# Substitutions in a minibinder against a GIY-YIG domain-containing protein

The target is a bacterial GIY-YIG domain-containing protein.

Target sequence: MTRAWVYMLTNRPDGVLYTGMCNADLRRRIWEHREGGGSSFTHKYNCKRLVWFSGFVDVTAAAEQERRMKRWKRVWKVELIEQANPDWRDLYPDISG

Starting binder sequence: SAPLRFAIGNFKIFRRLSKIMLKEAEDALAKGKGSRKENKAAIAEIKKMIKKEEATMARLEAQ

Structure prediction before any mutation:
């Protein structure tokens, strides 16, 4: 059972990246970012496109992964995105149903 | 299933990148670059993360 999510948002393909974490309600969290209420960073840079996410059973593991990814080189984040999402498609419809 | 394969794929990448970071930290320590204390701490942390990533992959692949 997934208890937490780590995710990346962008403003455009190959654009500004935001790394975040939330509890089990990923759809609501991404909706908050898209409406401008998620964080000052994603509001300022218009980061509304969900380009990657990963589920975790262990909330502590998710928090550790988010902390490490925030310090990753950009090229590693891009590689992670493009492995399954080479066109940087907005994945929000996929989690909304 | 597609969700299970997606999760396995993410963790395969996590592990590969963790191994790259481990090699970079080990090289920095061997060359005396940066703080020796910080490099040793980073190596220990990365090794711990690799073990967690491998355990997670083993659980996912057993499903």
């Amino acid at each position: 059972m997934t208890r937490a999510w780590v995710y990346m948002l962008t403003n455009r393909p190959d654009g500004v990246l935001y790394t975040g974490m939330c509890n089990a309600d990923l759809r609501r969290r991404i909706w908050e970012h898209r409406e401008g209420g998620g964080s000052s960073f994603t509001h300022k840079y218009n980061c509304k496109r969900l380009v990657w996410f990963s589920g975790f059973v262990d909330v502590t593991a998710a928090a550790e992964q988010e902390r490490r990814m925030k310090r990753w080189k950009r090229v590693w984040k891009v590689e992670l995105i493009e492995q399954a999402n080479p066109d940087w498609r907005d994945l929000y419809p996929d989690i909304s149903g | 299933s597609a969700p299970l394969r997606f999760a396995i794929g993410n963790f395969k990448i996590f592990r590969r990148l963790s191994k790259i970071m481990l090699k970079e930290a080990e090289d920095a320590l061997a060359k005396g670059k940066g703080s020796r204390k910080e490099n040793k701490a980073a190596i220990a942390e990365i090794k711990k993360m690799i073990k967690k990533e491998e355990a997670t992959m083993a659980r996912l692949e057993a499903q």

Nothing here is measured in a laboratory: every structure and every outcome is a computed prediction.

## Trial 1: p.Ile46Val

The substitution p.Ile46Val makes no appreciable predicted difference, so the starting design remains the running best. Ile46, in the binder's second helix, has no steady contact with the target, and neither does valine. Shortening this hydrophobic side chain by one carbon apparently takes nothing from the interface.

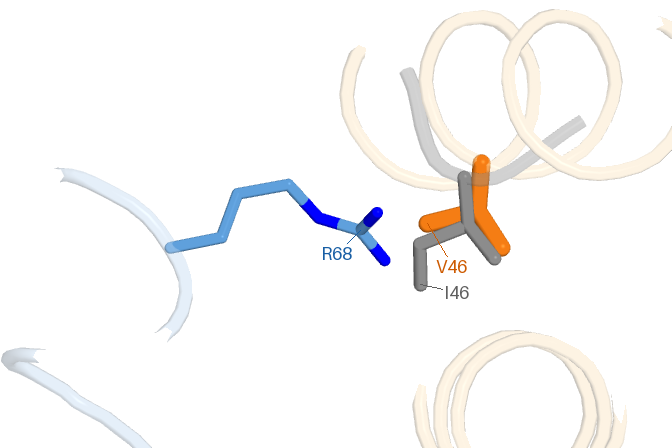
The p.Ile46Val site, with the old side chain in gray, the new one in orange and target Arg68 in blue. In every panel, a dashed line is a polar contact in that particular model; the description keeps to bonds found in a majority of the models.

## Trial 2: p.Ile13Phe

With p.Ile13Phe comes a large predicted gain, and the variant becomes the running best. In the binder's first helix, Ile13 rests against target Leu80 and Gln83. Phenylalanine keeps these neighbors and also reaches target Trp72, Trp76 and Glu79. Its broad ring probably covers this tryptophan-rich surface more fully.

Elsewhere, binder Phe6 gains contact with target Trp52, while binder Phe14, Met21 and Glu24 lose their links to target Leu80, Trp72 and Lys73, respectively.

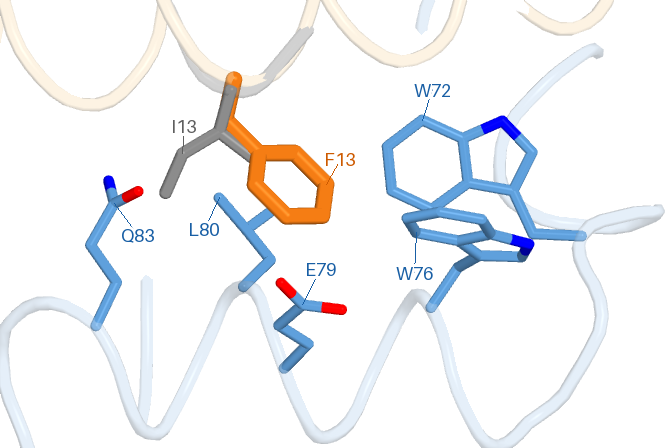
The p.Ile13Phe site among target Trp72, Trp76, Glu79, Leu80 and Gln83.

## Trial 3: p.Asn10His

The substitution p.Asn10His is expected to hurt greatly and is discarded. Binder Asn10, in the first helix, lies against target Trp52 and hydrogen-bonds to it and to the backbone of target Phe53. The histidine variant cannot be placed reliably on the target, so its contacts are unknown. A bulkier ring may be unable to reproduce the bonding geometry of the small amide.

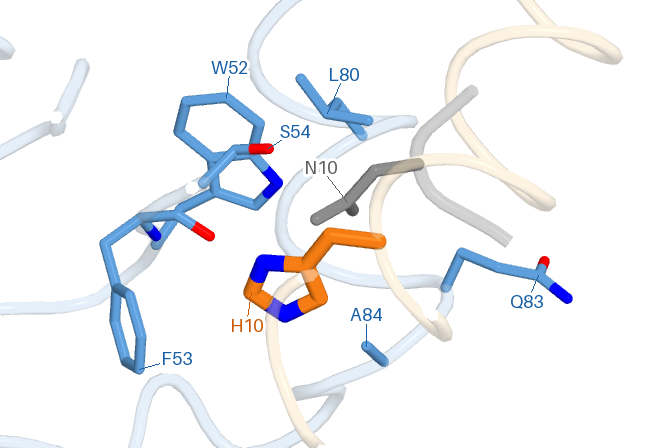
A view of p.Asn10His with target residues including Trp52, Phe53 and Ser54.

## Trial 4: p.Phe11Val + p.Arg59His

Together, p.Phe11Val + p.Arg59His give a predicted loss, and neither is kept. Binder Phe11, in the first helix, leans on target Phe56, while binder Arg59, in the second, only grazes target Val57. Neither replacement holds a steady contact. Binder Asn10 also loses its bond to the target Phe53 backbone, although binder Phe14 gains contact with target Leu80 and binder Lys52 pairs with target Glu64. Lost aromatic packing is a plausible cause, but the two substitutions cannot be judged separately.

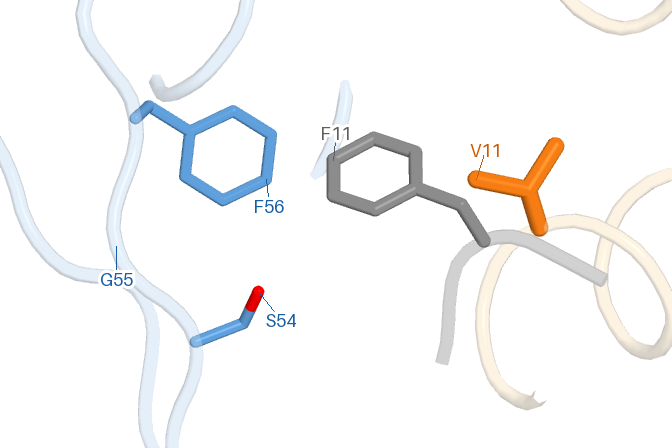
The p.Phe11Val site beside target Ser54, Gly55 and Phe56.

## Trial 5: p.Asn10Gln

For p.Asn10Gln the predicted loss is large, and the running best stands. Glutamine offers the same amide that binder Asn10 uses to bond with target Trp52 and the Phe53 backbone, but on a side chain one carbon longer. As with histidine, no trustworthy bound arrangement emerges. Both results suggest that this site depends on asparagine's exact reach as well as its polarity.

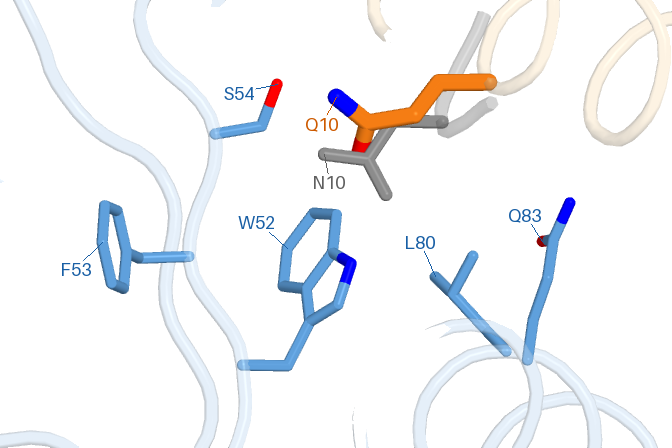
A view of p.Asn10Gln with target Trp52, Phe53, Ser54, Leu80 and Gln83.

## Trial 6: p.Leu17Tyr

Introducing p.Leu17Tyr is expected to hurt, so leucine stays. Binder Leu17, in the first helix, sits against target Trp72 and Trp76. Tyrosine retains both and adds hydrogen bonds to target Glu79 and the Trp76 backbone, while binder Phe14 gains target Phe56.

However, the backbone of binder Gly9 loses its hydrogen bond to target Gln83, and binder Phe13 parts from target Trp72. The larger ring may unsettle its neighbors at a cost that the new bonds do not repay.

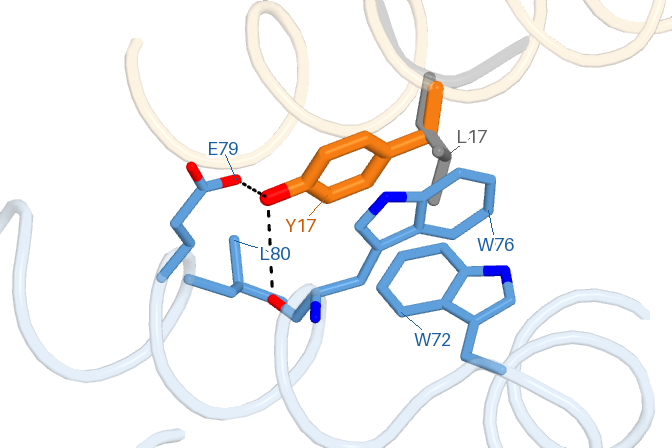
The p.Leu17Tyr site with target Trp72, Trp76, Glu79 and Leu80.

## Trial 7: p.Ala30Lys

The substitution p.Ala30Lys is predicted to be neutral and is not carried forward. Neither alanine nor lysine makes a lasting target contact from this position in the binder's first helix, so the added positive charge presumably finds no partner.

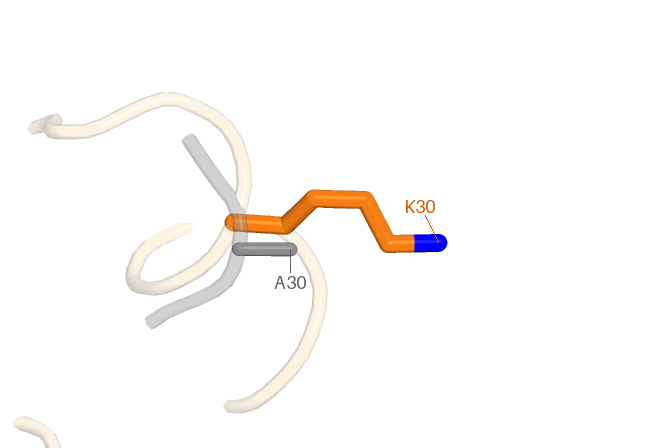
The p.Ala30Lys site, with no target residue near enough to be drawn.

## Trial 8: p.Phe11Trp

After p.Phe11Trp the prediction is essentially unchanged, and the running best keeps phenylalanine. Either ring lies against target Phe56, in a strand. The site seems to accept a larger aromatic side chain without rewarding the extra surface.

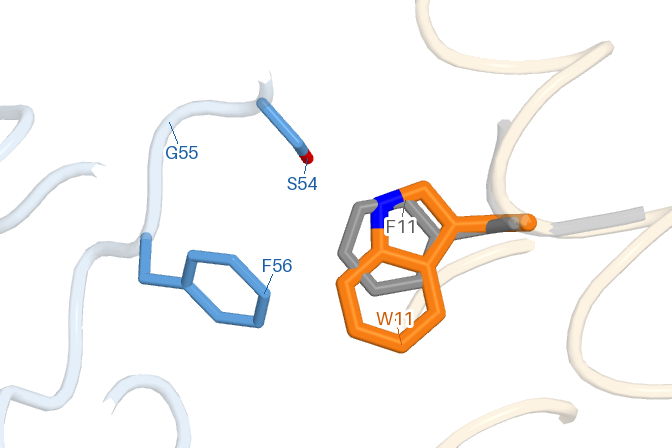
A view of p.Phe11Trp next to target Ser54, Gly55 and Phe56.

## Trial 9: p.Ile46Asn

The substitution p.Ile46Asn is expected to help and joins the running best. Where binder Ile46 has no steady partner, asparagine hydrogen-bonds to target Arg68. Salt bridges also form from binder Glu45 to target Arg68, and from binder Lys48 and Lys52 to target Glu64. Unlike isoleucine or valine, an amide can accept a hydrogen bond from arginine, which may help settle the second helix against this charged patch.

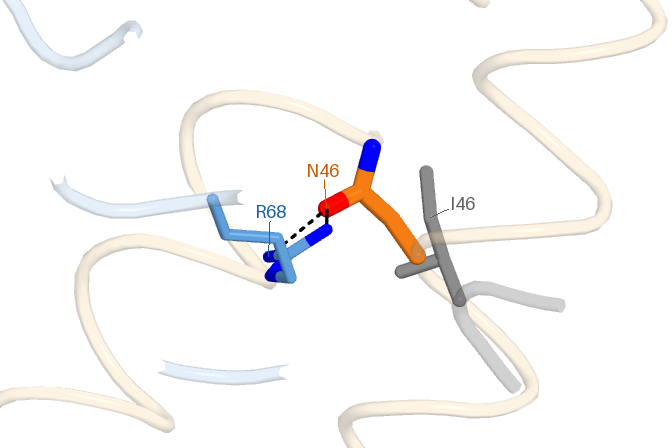
The p.Ile46Asn site beside target Arg68.

## Trial 10: p.Met21Gln

With p.Met21Gln there is no clear predicted gain or loss, so methionine remains. Binder Met21, in the first helix, touches target Trp76, whereas glutamine hydrogen-bonds to target Arg68. Binder Phe13 and Ile20 meanwhile pick up contact with Trp76. The new interactions appear roughly to balance the packing given up.

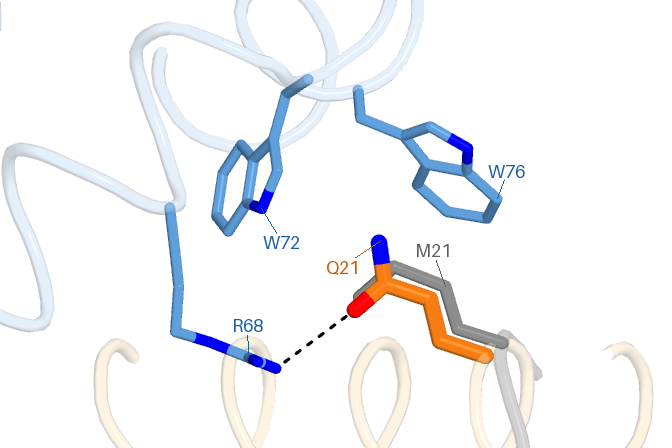
A view of p.Met21Gln with target Arg68, Trp72 and Trp76.

## Trial 11: p.Phe13Ser

The substitution p.Phe13Ser brings a predicted loss and is dropped. In the running best, binder Phe13 contacts target Trp72, Glu79, Leu80 and Gln83; serine merely brushes the last two. Binder Phe6 and Asn10 lose packing against target Ala84 and Trp52, respectively, and binder Gly9 loses its bond to target Gln83.

New contacts from binder Phe14 to target Phe56 and Leu80, and from binder Arg16 to target Glu79, do not make up the difference. A small polar side chain probably leaves too much of this surface uncovered.

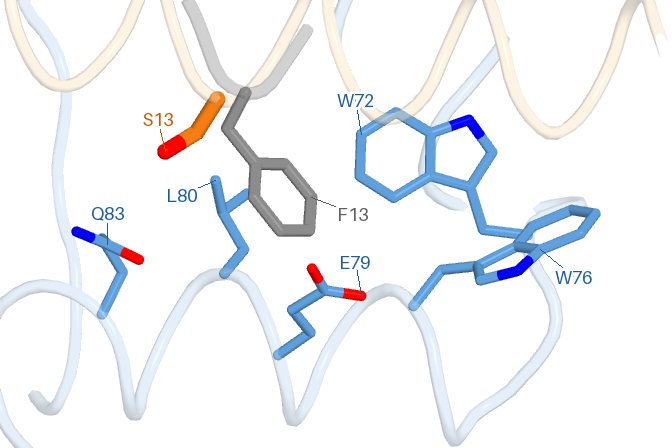
The p.Phe13Ser site among target Trp72, Trp76, Glu79, Leu80 and Gln83.

## Trial 12: p.Phe14Leu

Making p.Phe14Leu is expected to hurt severely, and the running best is unchanged. Binder Phe14, in the first helix, nestles against target Trp52, Gln65 and Trp72. Leucine keeps the last two but exchanges Trp52 for target Leu80. Binder Gly9 loses its bond to target Gln83 and binder Phe13 loses target Trp72, while binder Glu24 and Glu45 gain packing against target Trp76 and Arg68, respectively. The same losses at Gly9 and Phe13 accompany p.Leu17Tyr, suggesting that leucine's shape disturbs how the helix sits.

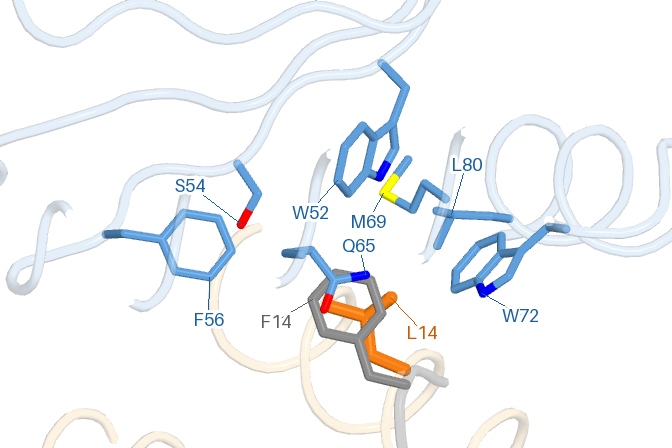
A view of p.Phe14Leu with target residues including Trp52, Gln65, Trp72 and Leu80.

## Trial 13: p.Lys48Ile

The substitution p.Lys48Ile leaves the prediction about level and is not adopted. Binder Lys48, in the second helix, forms a salt bridge with target Glu64, while isoleucine has no persistent contact. The bridge seems dispensable, perhaps because binder Lys52 pairs with the same glutamate.

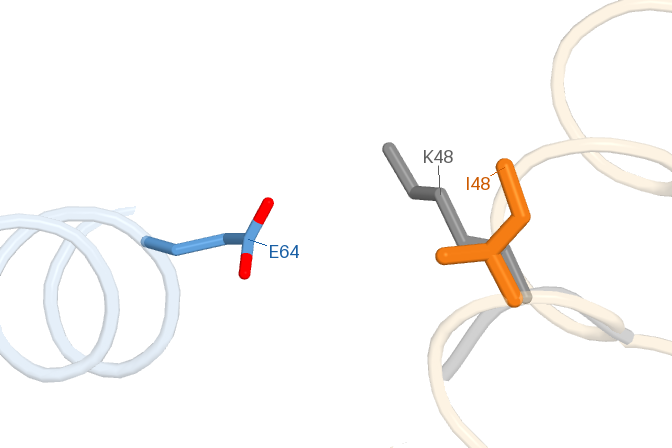
The p.Lys48Ile site beside target Glu64.

## Trial 14: p.Phe6Tyr + p.Leu17Ile

The pair p.Phe6Tyr + p.Leu17Ile yields a predicted gain, and both enter the running best. In the first helix, binder Tyr6 preserves phenylalanine's packing against target Phe53 and Ala84 and adds a hydrogen bond to the Phe53 backbone. Binder Ile17, like leucine, contacts target Trp72 and Trp76. Binder Phe13 and Ile20 also gain Trp76, and binder Arg16 forms a salt bridge with target Glu79.

The added hydroxyl, the altered branching at position 17, or both could be responsible, since neither substitution is tested alone.

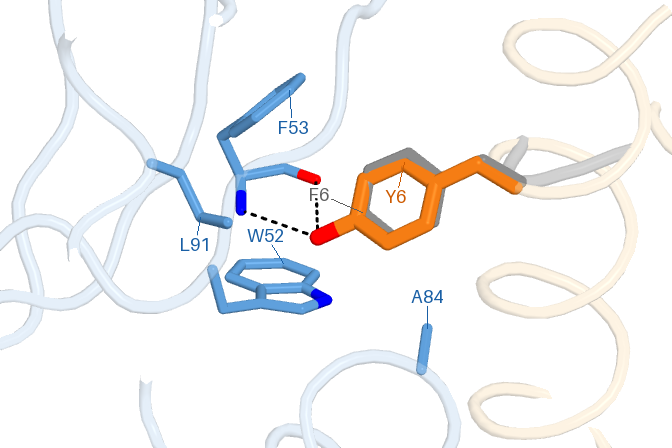
The p.Phe6Tyr site with target Trp52, Phe53, Ala84 and Leu91.

## Trial 15: p.Pro3Leu + p.Glu45Tyr

Combining p.Pro3Leu + p.Glu45Tyr has little predicted effect, and neither is retained. Near the binder's amino terminus, Leu3 skims target Phe53, where proline has no steady contact. In the second helix, binder Glu45 forms salt bridges with target Arg67 and Arg68; tyrosine instead lies against target Glu64 and Arg68 and hydrogen-bonds to Glu64.

Binder Glu53 gains a salt bridge to target Arg68, but binder Asn46 loses its bond to that arginine and binder Glu24 its bridge to target Lys73. These exchanges may simply cancel.

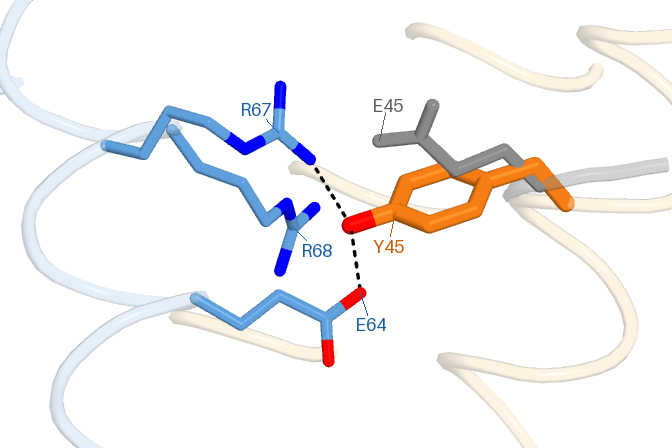
A view of p.Glu45Tyr with target Glu64, Arg67 and Arg68.

## Trial 16: p.Glu24Met + p.Met49Glu

The pair p.Glu24Met + p.Met49Glu is expected neither to help nor to hurt, and is set aside. In the binder's first helix, Met24 trades glutamate's salt bridge with target Lys73 for a glancing contact with target Trp76. In the second, binder Met49 rests on target Glu64 and Arg68; glutamate keeps the Arg68 contact but brings a negative charge close to Glu64. Both changes look unfavorable, so the contacts do not readily explain the outcome.

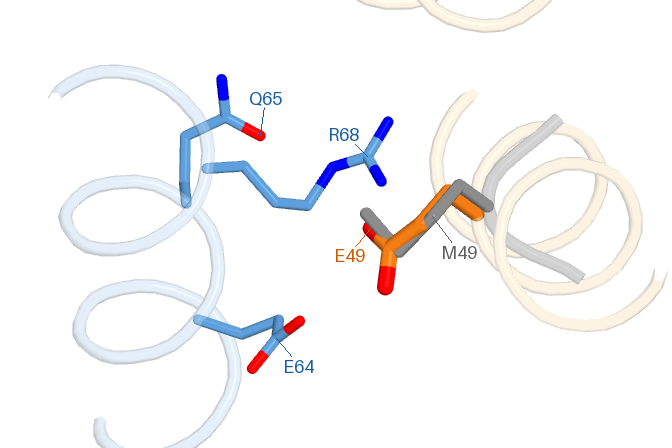
The p.Met49Glu site with target Glu64, Gln65 and Arg68.

## Trial 17: p.Lys52Thr

With p.Lys52Thr the prediction hardly moves, and lysine stays. Binder Lys52, in the second helix, pairs with target Glu64, whereas the shorter, uncharged threonine has no steady partner. Mirroring trial 13, binder Lys48 may suffice here, and salt bridges exposed to water often contribute little individually.

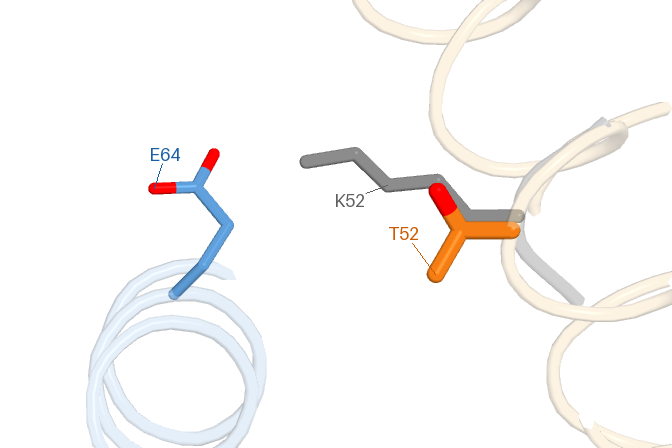
A view of p.Lys52Thr beside target Glu64.

## Trial 18: p.Phe14Ile

The substitution p.Phe14Ile produces no evident predicted change, so the running best keeps phenylalanine. Binder Phe14 here touches target Trp52, Phe56, Gln65 and Trp72, and isoleucine holds only the last two. Since isoleucine also gives up Trp52, losing that contact or the aromatic ring cannot alone explain leucine's large predicted loss. Branching may matter, or the binder may be more tolerant now that it carries Tyr6 and Ile17.

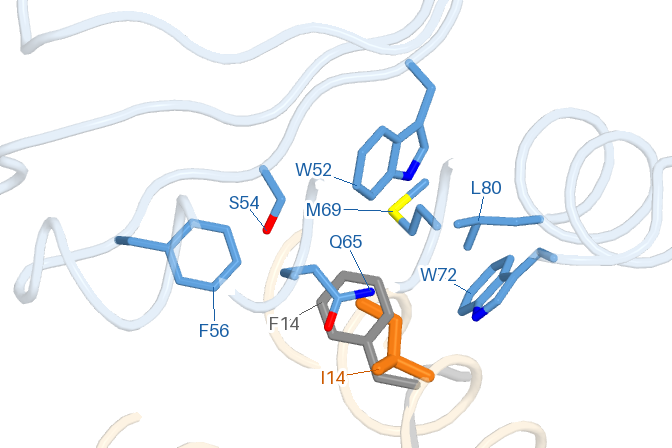
The p.Phe14Ile site with target residues including Trp52, Phe56, Gln65 and Trp72.

## The overall best design

The best design carries p.Phe6Tyr + p.Ile13Phe + p.Leu17Ile + p.Ile46Asn. It shows a large predicted gain over the start, and its interface is modelled with confidence.

Final binder sequence: SAPLRYAIGNFKFFRRISKIMLKEAEDALAKGKGSRKENKAAIAENKKMIKKEEATMARLEAQ

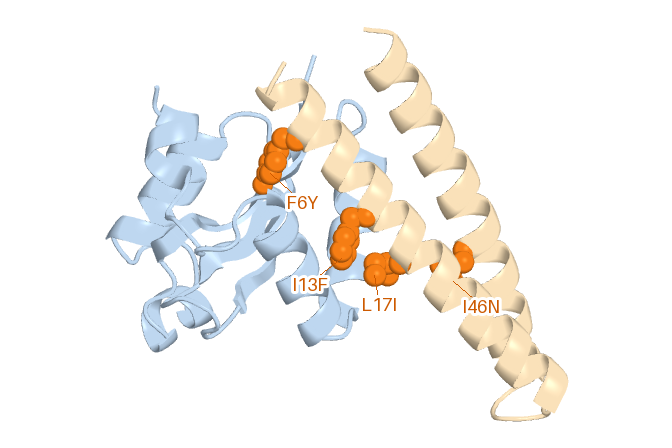
The whole final complex, with the target in pale blue, the binder in pale orange and the side chains that differ from the start as orange spheres.

## What this target wants from a binder

The predictions favor a first helix that combines close hydrophobic packing with precisely placed hydrogen bonds. At binder position 10 they favor asparagine, bonded to target Trp52 and the Phe53 backbone. At position 13 they favor phenylalanine, spanning the target surface around Trp72, Trp76 and Leu80. An aromatic ring at position 11 appears to suit target Phe56, and Tyr6 and Ile17 are favored as a pair. Position 14 does well with phenylalanine, although isoleucine is tolerated in the final design.

The second helix faces the charged target residues Glu64, Arg67 and Arg68. Here the predictions favor asparagine at binder position 46, while the salt bridge from either binder Lys48 or Lys52 can be spared.

The changes to avoid, on these predictions, are histidine or glutamine at binder position 10, serine at 13, leucine at 14, tyrosine at 17, and valine at 11 combined with histidine at 59. Added bulk or an extra hydrogen bond seems most likely to help when the core contacts of the first helix stay in place.